Mutations in a minibinder against a DUF4305 domain-containing protein

The target is a DUF4305 domain-containing protein from Bacillaceae, possibly a single domain of it.

Target sequence: MRTSPFFMSGLYTVMGVLFTWLAIHYSSEYGVTGIWTLITMLVATFDFANAIKYYRLHRHIKKYKK

Starting binder sequence: NEEEEEEEEAEYIIQILVLIIQFIIIIAPQTKSKKVKRKLKKLLKELKKILKDLAKKTESEEAKEQAEGALEILDIVLEELEKEIEEAESQ

Modelled complex:
Amino acid sequence: MRTSPFFMSGLYTVMGVLFTWLAIHYSSEYGVTGIWTLITMLVATFDFANAIKYYRLHRHIKKYKK
Amino acid sequence: NEEEEEEEEAEYIIQILVLIIQFIIIIAPQTKSKKVKRKLKKLLKELKKILKDLAKKTESEEAKEQAEGALEILDIVLEELEKEIEEAESQ
Repeated sequence: MRTSPFFMSGLYTVMGVLFTWLAIHYSSEYGVTGIWTLITMLVATFDFANAIKYYRLHRHIKKYKK
Repeated sequence: NEEEEEEEEAEYIIQILVLIIQFIIIIAPQTKSKKVKRKLKKLLKELKKILKDLAKKTESEEAKEQAEGALEILDIVLEELEKEIEEAESQ
């Protein structure tokens, strides 16, 4: 059984939420423009972007591309 | 050894490495030890090398884009870790 795009989408969504929570926490500790706040925001964005990509891939795979 | 099936394993390994890198990014700002930060920096550099190699081997465009995105974030994290280590050594 291969890696499901839907599972990967869910995984990245969870990671994106976690990093968003971390960014909020780091915003109060390091400031909104603190470097770790910015890094966690970038990772959250990366995670959400991948979640969207895998979700769209899941919907397009209904033809069994693999 | 026998890494003949690297095409499929490369895709899985890229996904795993991206996840591991994210966990290290969680840990990196929480440690106060210079020694741990240096170890994390070294580990991220090794993961960066491995991820670059896997990105070249995989033919999956999704995995390749994932690896490239993670590499960009890795560069930023490595730069910040280096600055933090230097600041800790100076202070």

All structures and binding changes here are computed predictions, not lab measurements.

Round 1. Carrying E8H, I73L, I76F and E84M, the binder forms a weaker predicted interaction than the starting design. Originally, in the binder's third helix, I73 rests on target V43 and F46, I76 touches target I39, and E84 hydrogen-bonds to target W36. The variant cannot be placed reliably on the target, so its contacts are unknown. The starting sequence remains the working design.

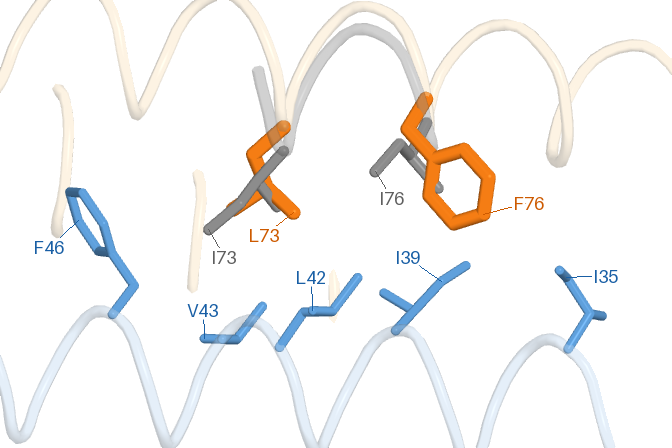
Binder mutations I76F and I73L near target I39, V43 and F46, with old side chains in gray, new ones in orange and target residues in blue. Only one of the repeated predictions is pictured each time, with dashes for its possible hydrogen bonds; the text follows the consensus of the predictions, so the two can differ.

Round 2. Swap in P29V, E65K, A70Y and E80D, and the binder ends up weaker in the prediction. In the working design, P29 lies against target Y26 and W36, E80 against target I35 and W36, and E65 forms a salt bridge with target K53. E65K would put like charges together, and A70Y might crowd target F46, but the variant has no dependable pose to confirm either idea.

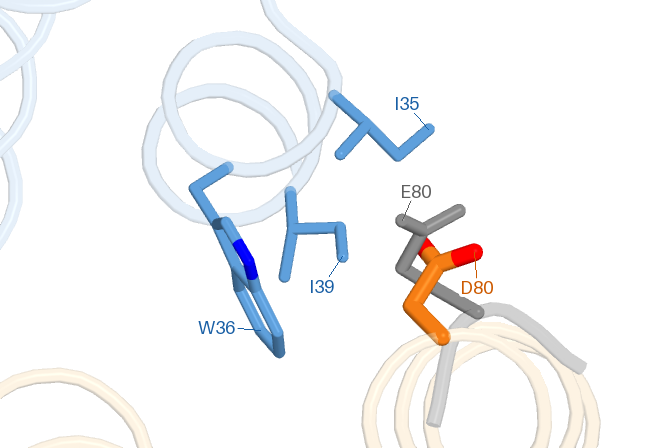
Binder mutation E80D beside target I35, W36 and I39.

Round 3. Predicted affinity with Q22T, I26K, P29N and E80Q is severely compromised. Binder Q22, in the first helix, normally reaches among target M15, F19 and V43 and hydrogen-bonds to target D47, while binder I26 covers target F19 and L22. Threonine may be too short for that bond, and lysine would bring charge to a greasy patch. Both are inferences, since the variant's placement is uncertain.

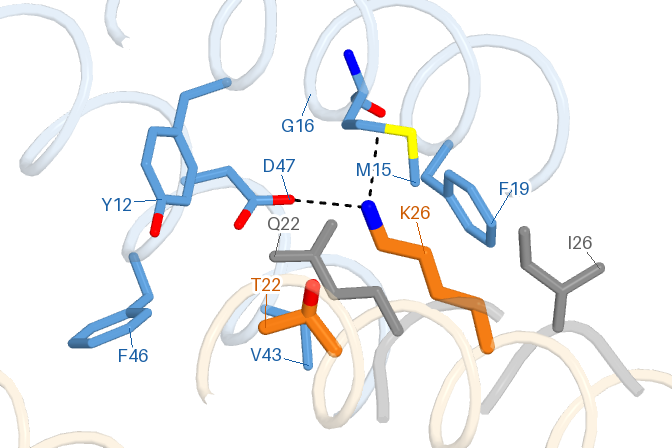
Binder mutations Q22T and I26K with target M15, F19, V43 and D47.

Round 4. With Q22V, F23L, E62D and I73E, the modelled interaction is far weaker than the working design's. No trustworthy pose emerges. Valine cannot reproduce binder Q22's hydrogen bond to target D47, and I73E would set a charge against nonpolar target V43 and F46. Both large losses so far replace Q22, though neither isolates it.

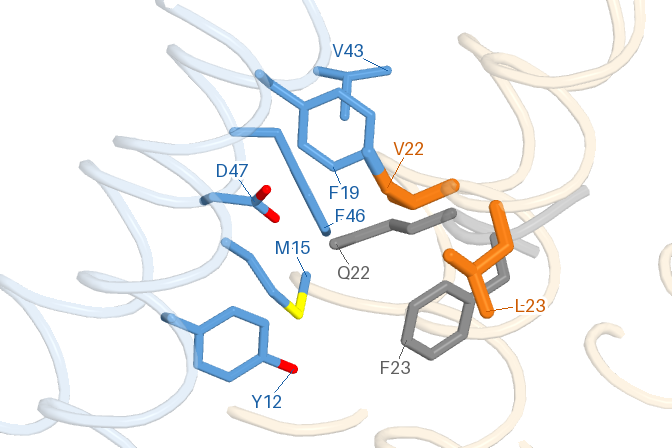
Binder mutations Q22V and F23L with target M15, F19 and D47.

Round 5. Put in I26V, A28G, L81F and E84F, and the design is expected to bind more weakly. Binder V26 still touches target F19 and L22 and adds a backbone hydrogen bond to target Y26. Binder F81 stays on target W36, but G28 and F84 lose steady contact with it, and the hydrogen bond from E84 is gone. A looser hold on this tryptophan may explain the loss.

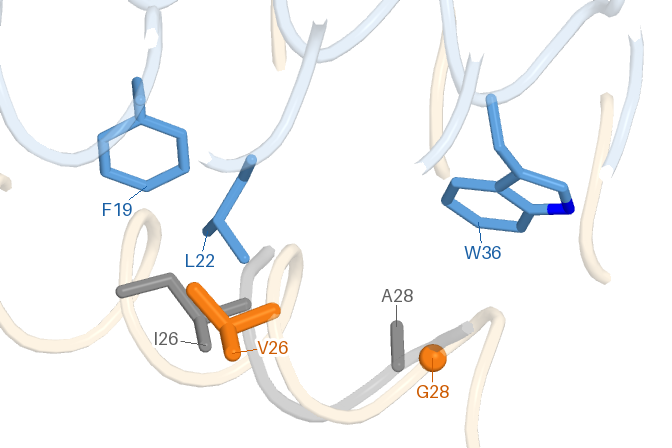
Binder mutations I26V and A28G near target F19, L22 and W36.

Round 6. For Q15F, P29V, Q66W and V77I, computed affinity is reduced. In the working design, Q15 touches target M8, and Q66 hydrogen-bonds to target Y12 and Y54. Two large rings may not fit this region, although the variant's position is too uncertain to tell. The working design is still the starting sequence.

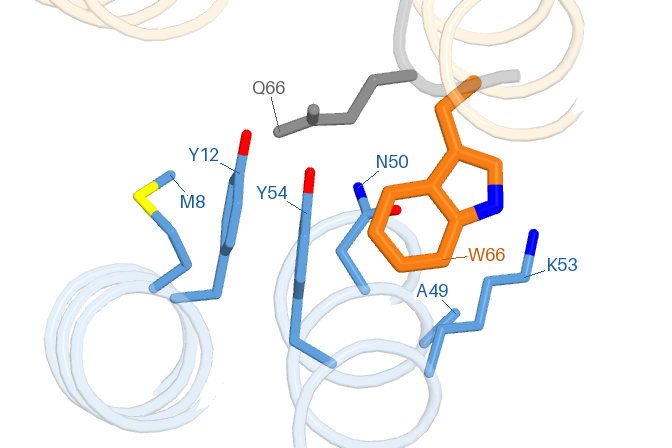
Binder mutation Q66W, laid onto the earlier design's pose, with target Y12, N50, K53 and Y54.

Round 7. Carrying I13E, Q15N, L19F and Q66I, the binder forms a stronger predicted interaction than the working design. Binder N15 takes over the hydrogen bonds to target Y12 and Y54 from position 66, where isoleucine now lies against target N50 and Y54. Binder L19 touched only target L11, whereas F19 spreads across target M8, L11, Y12 and M15. Binder E11 also gains a hydrogen bond to target Y54, and position 13 stays off the interface. A short amide for the tyrosines and a broad ring for the nonpolar patch plausibly work together. All four mutations are carried forward.

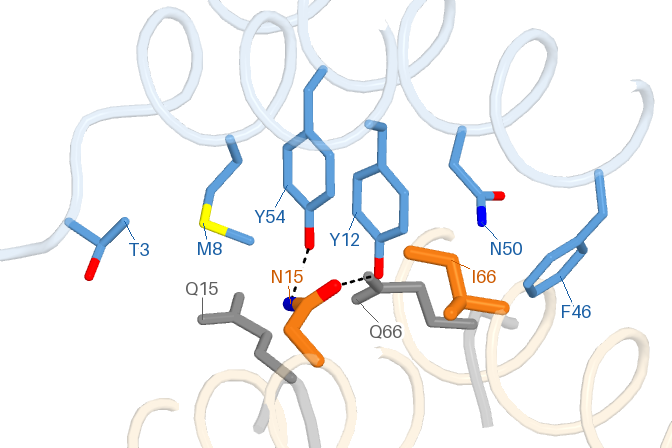
Binder mutations Q66I and Q15N with target M8, Y12, N50 and Y54.

Round 8. Swap in E8A, P29A, Q30E and E62D, and the design ends up a stronger predicted binder. Binder Q30 only grazed target Y26, but E30 hydrogen-bonds to it. Binder E62 had no steady partner, while the shorter D62 makes a salt bridge and a backbone hydrogen bond with target K53. Binder A29 keeps the proline's contacts with target Y26 and W36. The gains seem to outweigh the salt bridge to target R2 that E8A removes. These mutations join the working design.

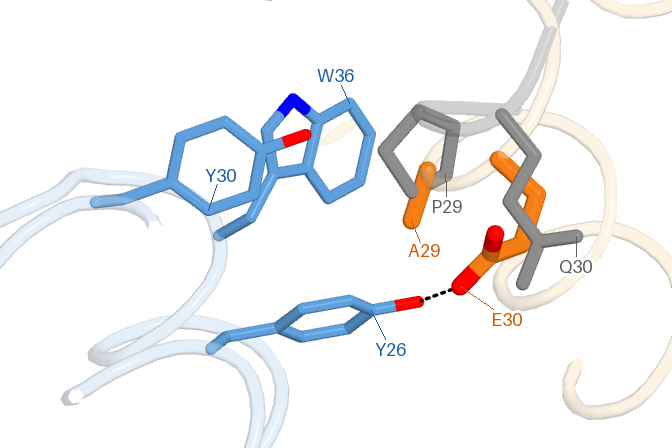
Binder mutations P29A and Q30E beside target Y26, Y30 and W36.

Round 9. Expected affinity with E5F, E11R, I25L and I76Q is compromised. Binder L25 settles onto target W36 and I39, which the isoleucine only brushed. However, binder R11 loses the glutamate's hydrogen bond to target Y54, the polar Q76 scarcely meets target I39, and the salt bridge from binder D62 to target K53 disappears. The closer fit at position 25 apparently cannot make up for these losses.

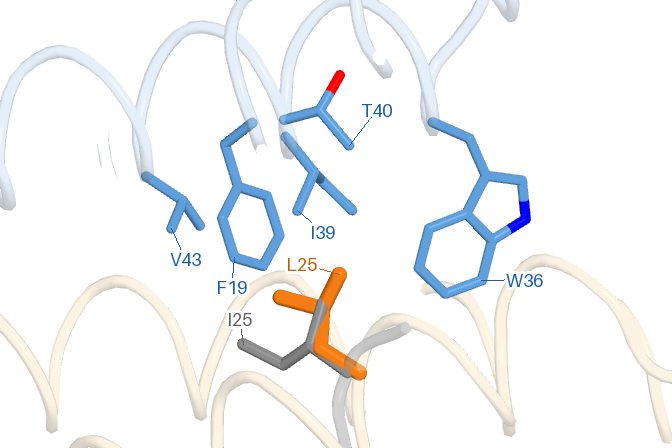
Binder mutation I25L among target F19, W36, I39 and V43.

Round 10. With E9L, N15R, D62S and A70V, the computed interaction is far weaker than the working design's. Binder R15 still bonds to target Y54 but loses target Y12, suggesting that arginine is too long to bridge the tyrosines. Binder E11 loses its bond to target Y54, and S62 gives up the aspartate's bonds to target K53. Binder V70 touches target F46 as alanine did, so the disrupted polar contacts are the likelier cause.

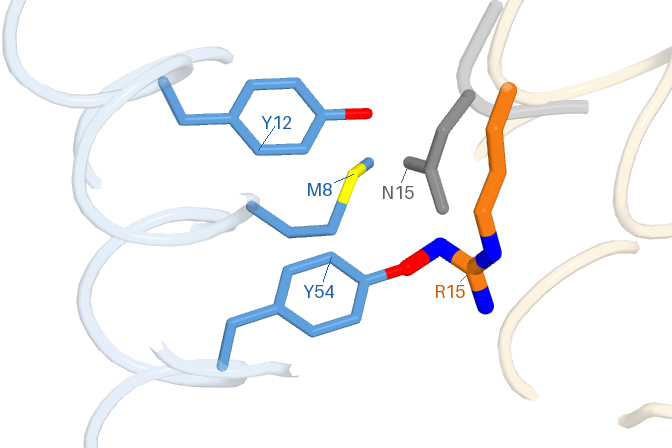
Binder mutation N15R with target M8, Y12 and Y54.

Round 11. Introduce E30K, D62N, I66V and E84D, and the binder comes out weaker in the prediction. Each mutation trims a contact. Binder K30 loses the hydrogen bond to target Y26, and neutral N62 loses the salt bridge to target K53. The smaller V66 keeps target Y54 but leaves N50 and K53, while D84 seems too short to bond to target W36. Their separate costs cannot be told apart.

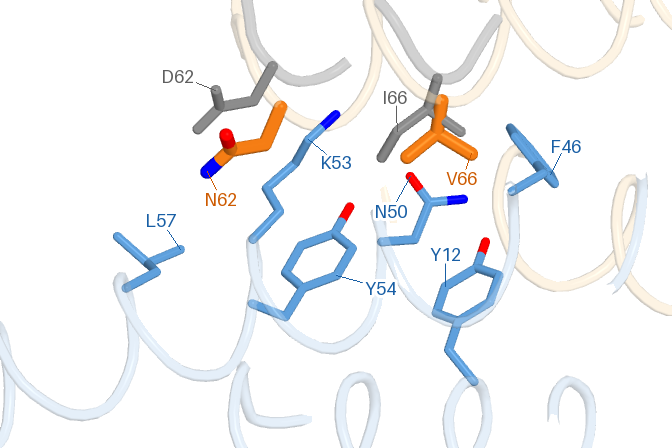
Binder mutations I66V and D62N near target N50, K53 and Y54.

Round 12. For E11K, A29V, E30R and E80R, modelled affinity is lower. Binder V29 and R80 keep their predecessors' partners, but K11 no longer hydrogen-bonds to target Y54, nor R30 to target Y26. At both binder positions 11 and 30, lysine and arginine have now each lost the bond, which suggests that these tyrosine hydroxyls pair better with a carboxylate acceptor.

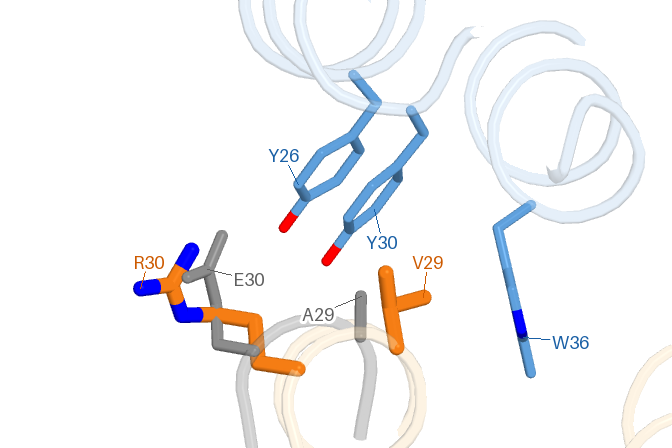
Binder mutations A29V and E30R beside target Y26, Y30 and W36.

Round 13. Carrying E5Y, A8L, E9R and D62N, the binder forms a predicted interaction that roughly matches the working design's. Binder Y5, L8 and R9 have no steady target contact. Binder N62 loses both the salt bridge and the backbone hydrogen bond to target K53, so the contacts do not explain the even result. That bridge may matter less than earlier rounds implied. The mutations are not kept.

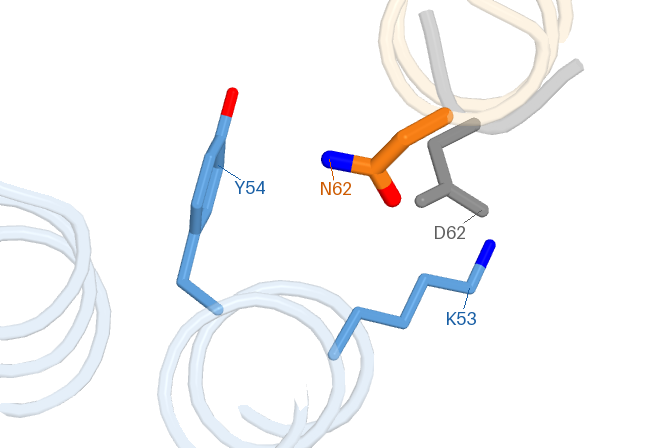
Binder mutation D62N with target K53 and Y54.

Round 14. Swap in Y12D and I20R, and the design is predicted to bind more strongly. Binder Y12 simply leaned on target T3, in a loop near the target's N-terminus, whereas D12 hydrogen-bonds to both its side chain and its backbone. A small carboxylate suits such exposed donors. Binder position 20 has no steady target contact before or after, making Y12D the likelier contributor, though it is not tested alone. Both mutations are carried forward.

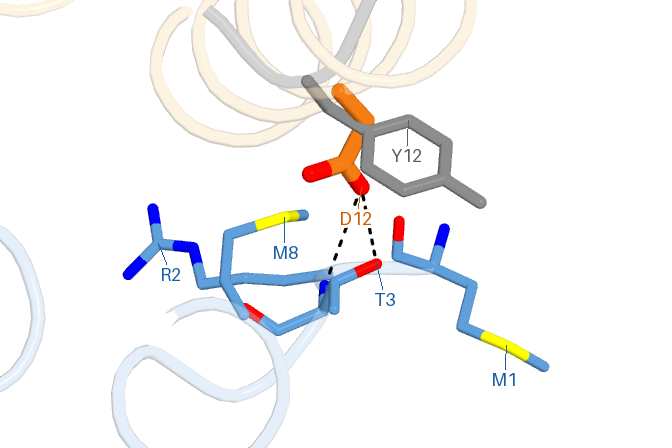
Binder mutation Y12D near target M1, R2, T3 and M8.

Round 15. Predicted affinity with E4Q, E5F, N15M and A28V is badly compromised. Binder M15 still touches target M8, Y12 and Y54 but makes neither of the asparagine's hydrogen bonds. The bonds from binder D12 to target T3 and from binder E5 to the backbone of target M1 also vanish, although binder V28 sits closer to target W36. Together with round 10, this suggests that position 15 needs to bond to both tyrosines as well as fill the space.

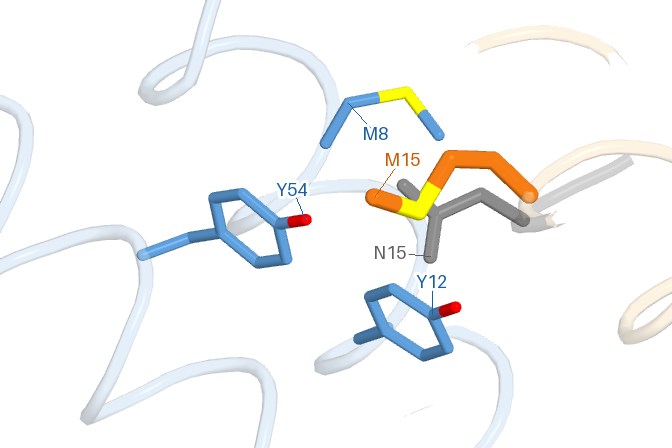
Binder mutation N15M with target M8, Y12 and Y54.

Round 16. With E6A, V18N, A70G and E80A, the modelled interaction is about as strong as the working design's. Binder N18 stays on target F46, G70 only grazes it, and A80 keeps target I35 while losing W36. Elsewhere, binder A28 gains contact with target W36 and A29 gains a backbone hydrogen bond to target Y30, which may offset the losses. The working design is unchanged.

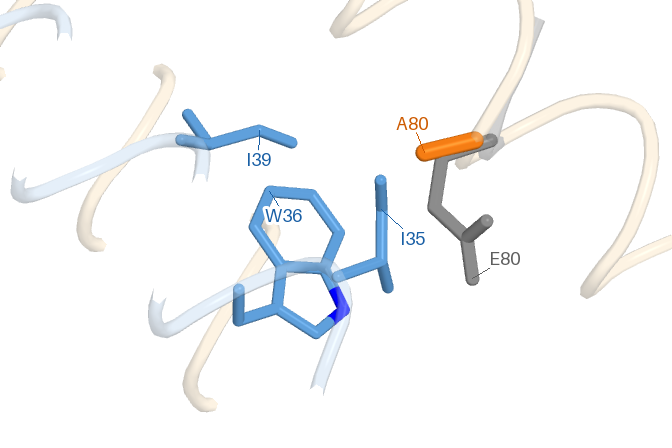
Binder mutation E80A beside target I35, W36 and I39.

Round 17. Put in N1S, A70G, E82T and A88L, and the binder ends up stronger in the prediction. Binder positions 1, 82 and 88 have no steady target contact in either form. Binder G70 largely gives up the alanine's contact with target F46, while binder I73 gains target L42. Removing the methyl group might let the helix settle differently, but A70G was also part of the even result in round 16, so the contacts do not clearly explain the gain. All four mutations are kept.

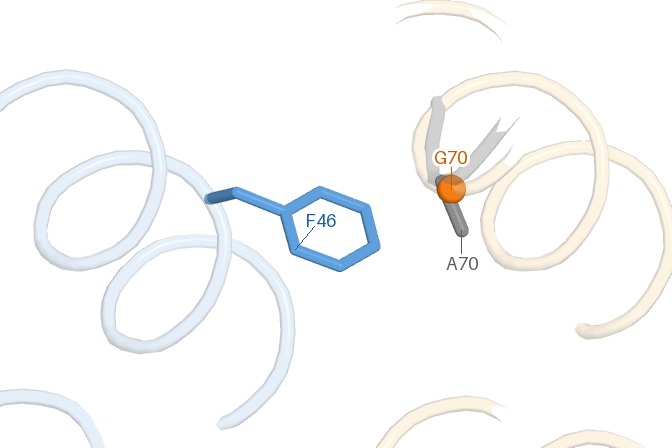
Binder mutation A70G next to target F46.

The best design combines the mutations of rounds 7, 8, 14 and 17. It has a confidently modelled interface and is predicted to bind far better than the start.

Final binder sequence: SEEEEEEAEAEDEINILVFRIQFIIIIAAETKSKKVKRKLKKLLKELKKILKDLAKKTESEDAKEIAEGGLEILDIVLEELTKEIEELESQ

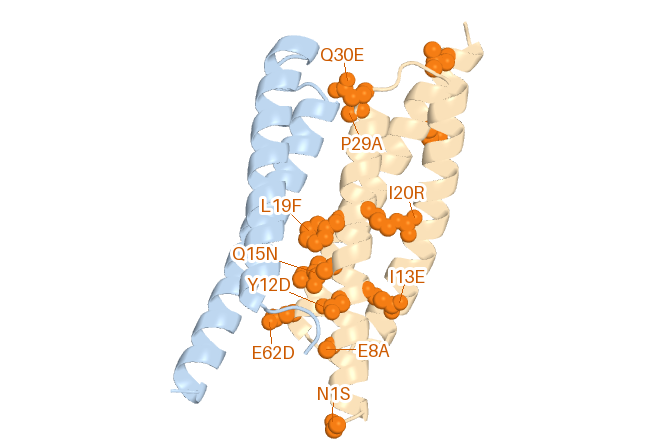
The whole final complex, with the target in pale blue, the binder in pale orange and side chains that differ from the start as orange spheres.

For this target, the predictions favor two binder helices that cover a nonpolar face and hydrogen-bond to the polar groups in and around it. The strongest indications concern two binder amides: N15, bridging target Y12 and Y54, and Q22, reaching target D47. Every round that replaces either shows a large predicted loss, though always alongside other mutations. Nonpolar cover comes from an aromatic ring at binder position 19, over target M8, L11, Y12 and M15, and from branched aliphatic residues at binder positions 26, 66, 73, 76 and 77, which together meet target F19, L22, I39, L42, V43, F46 and Y54.

Around that core, the predictions favor acidic binder side chains: E11 for target Y54, D12 for target T3, E30 for target Y26 and E84 for target W36. Binder D62 and E65 face target K53, though the salt bridge from D62 appears dispensable, and binder positions 18, 70 and 80 tolerate some change. The predictions argue against basic residues at binder positions 11 and 30, long side chains in place of N15, charges on the nonpolar face at 26 or 73, and replacements at 22 or 84 that give up the hydrogen bond.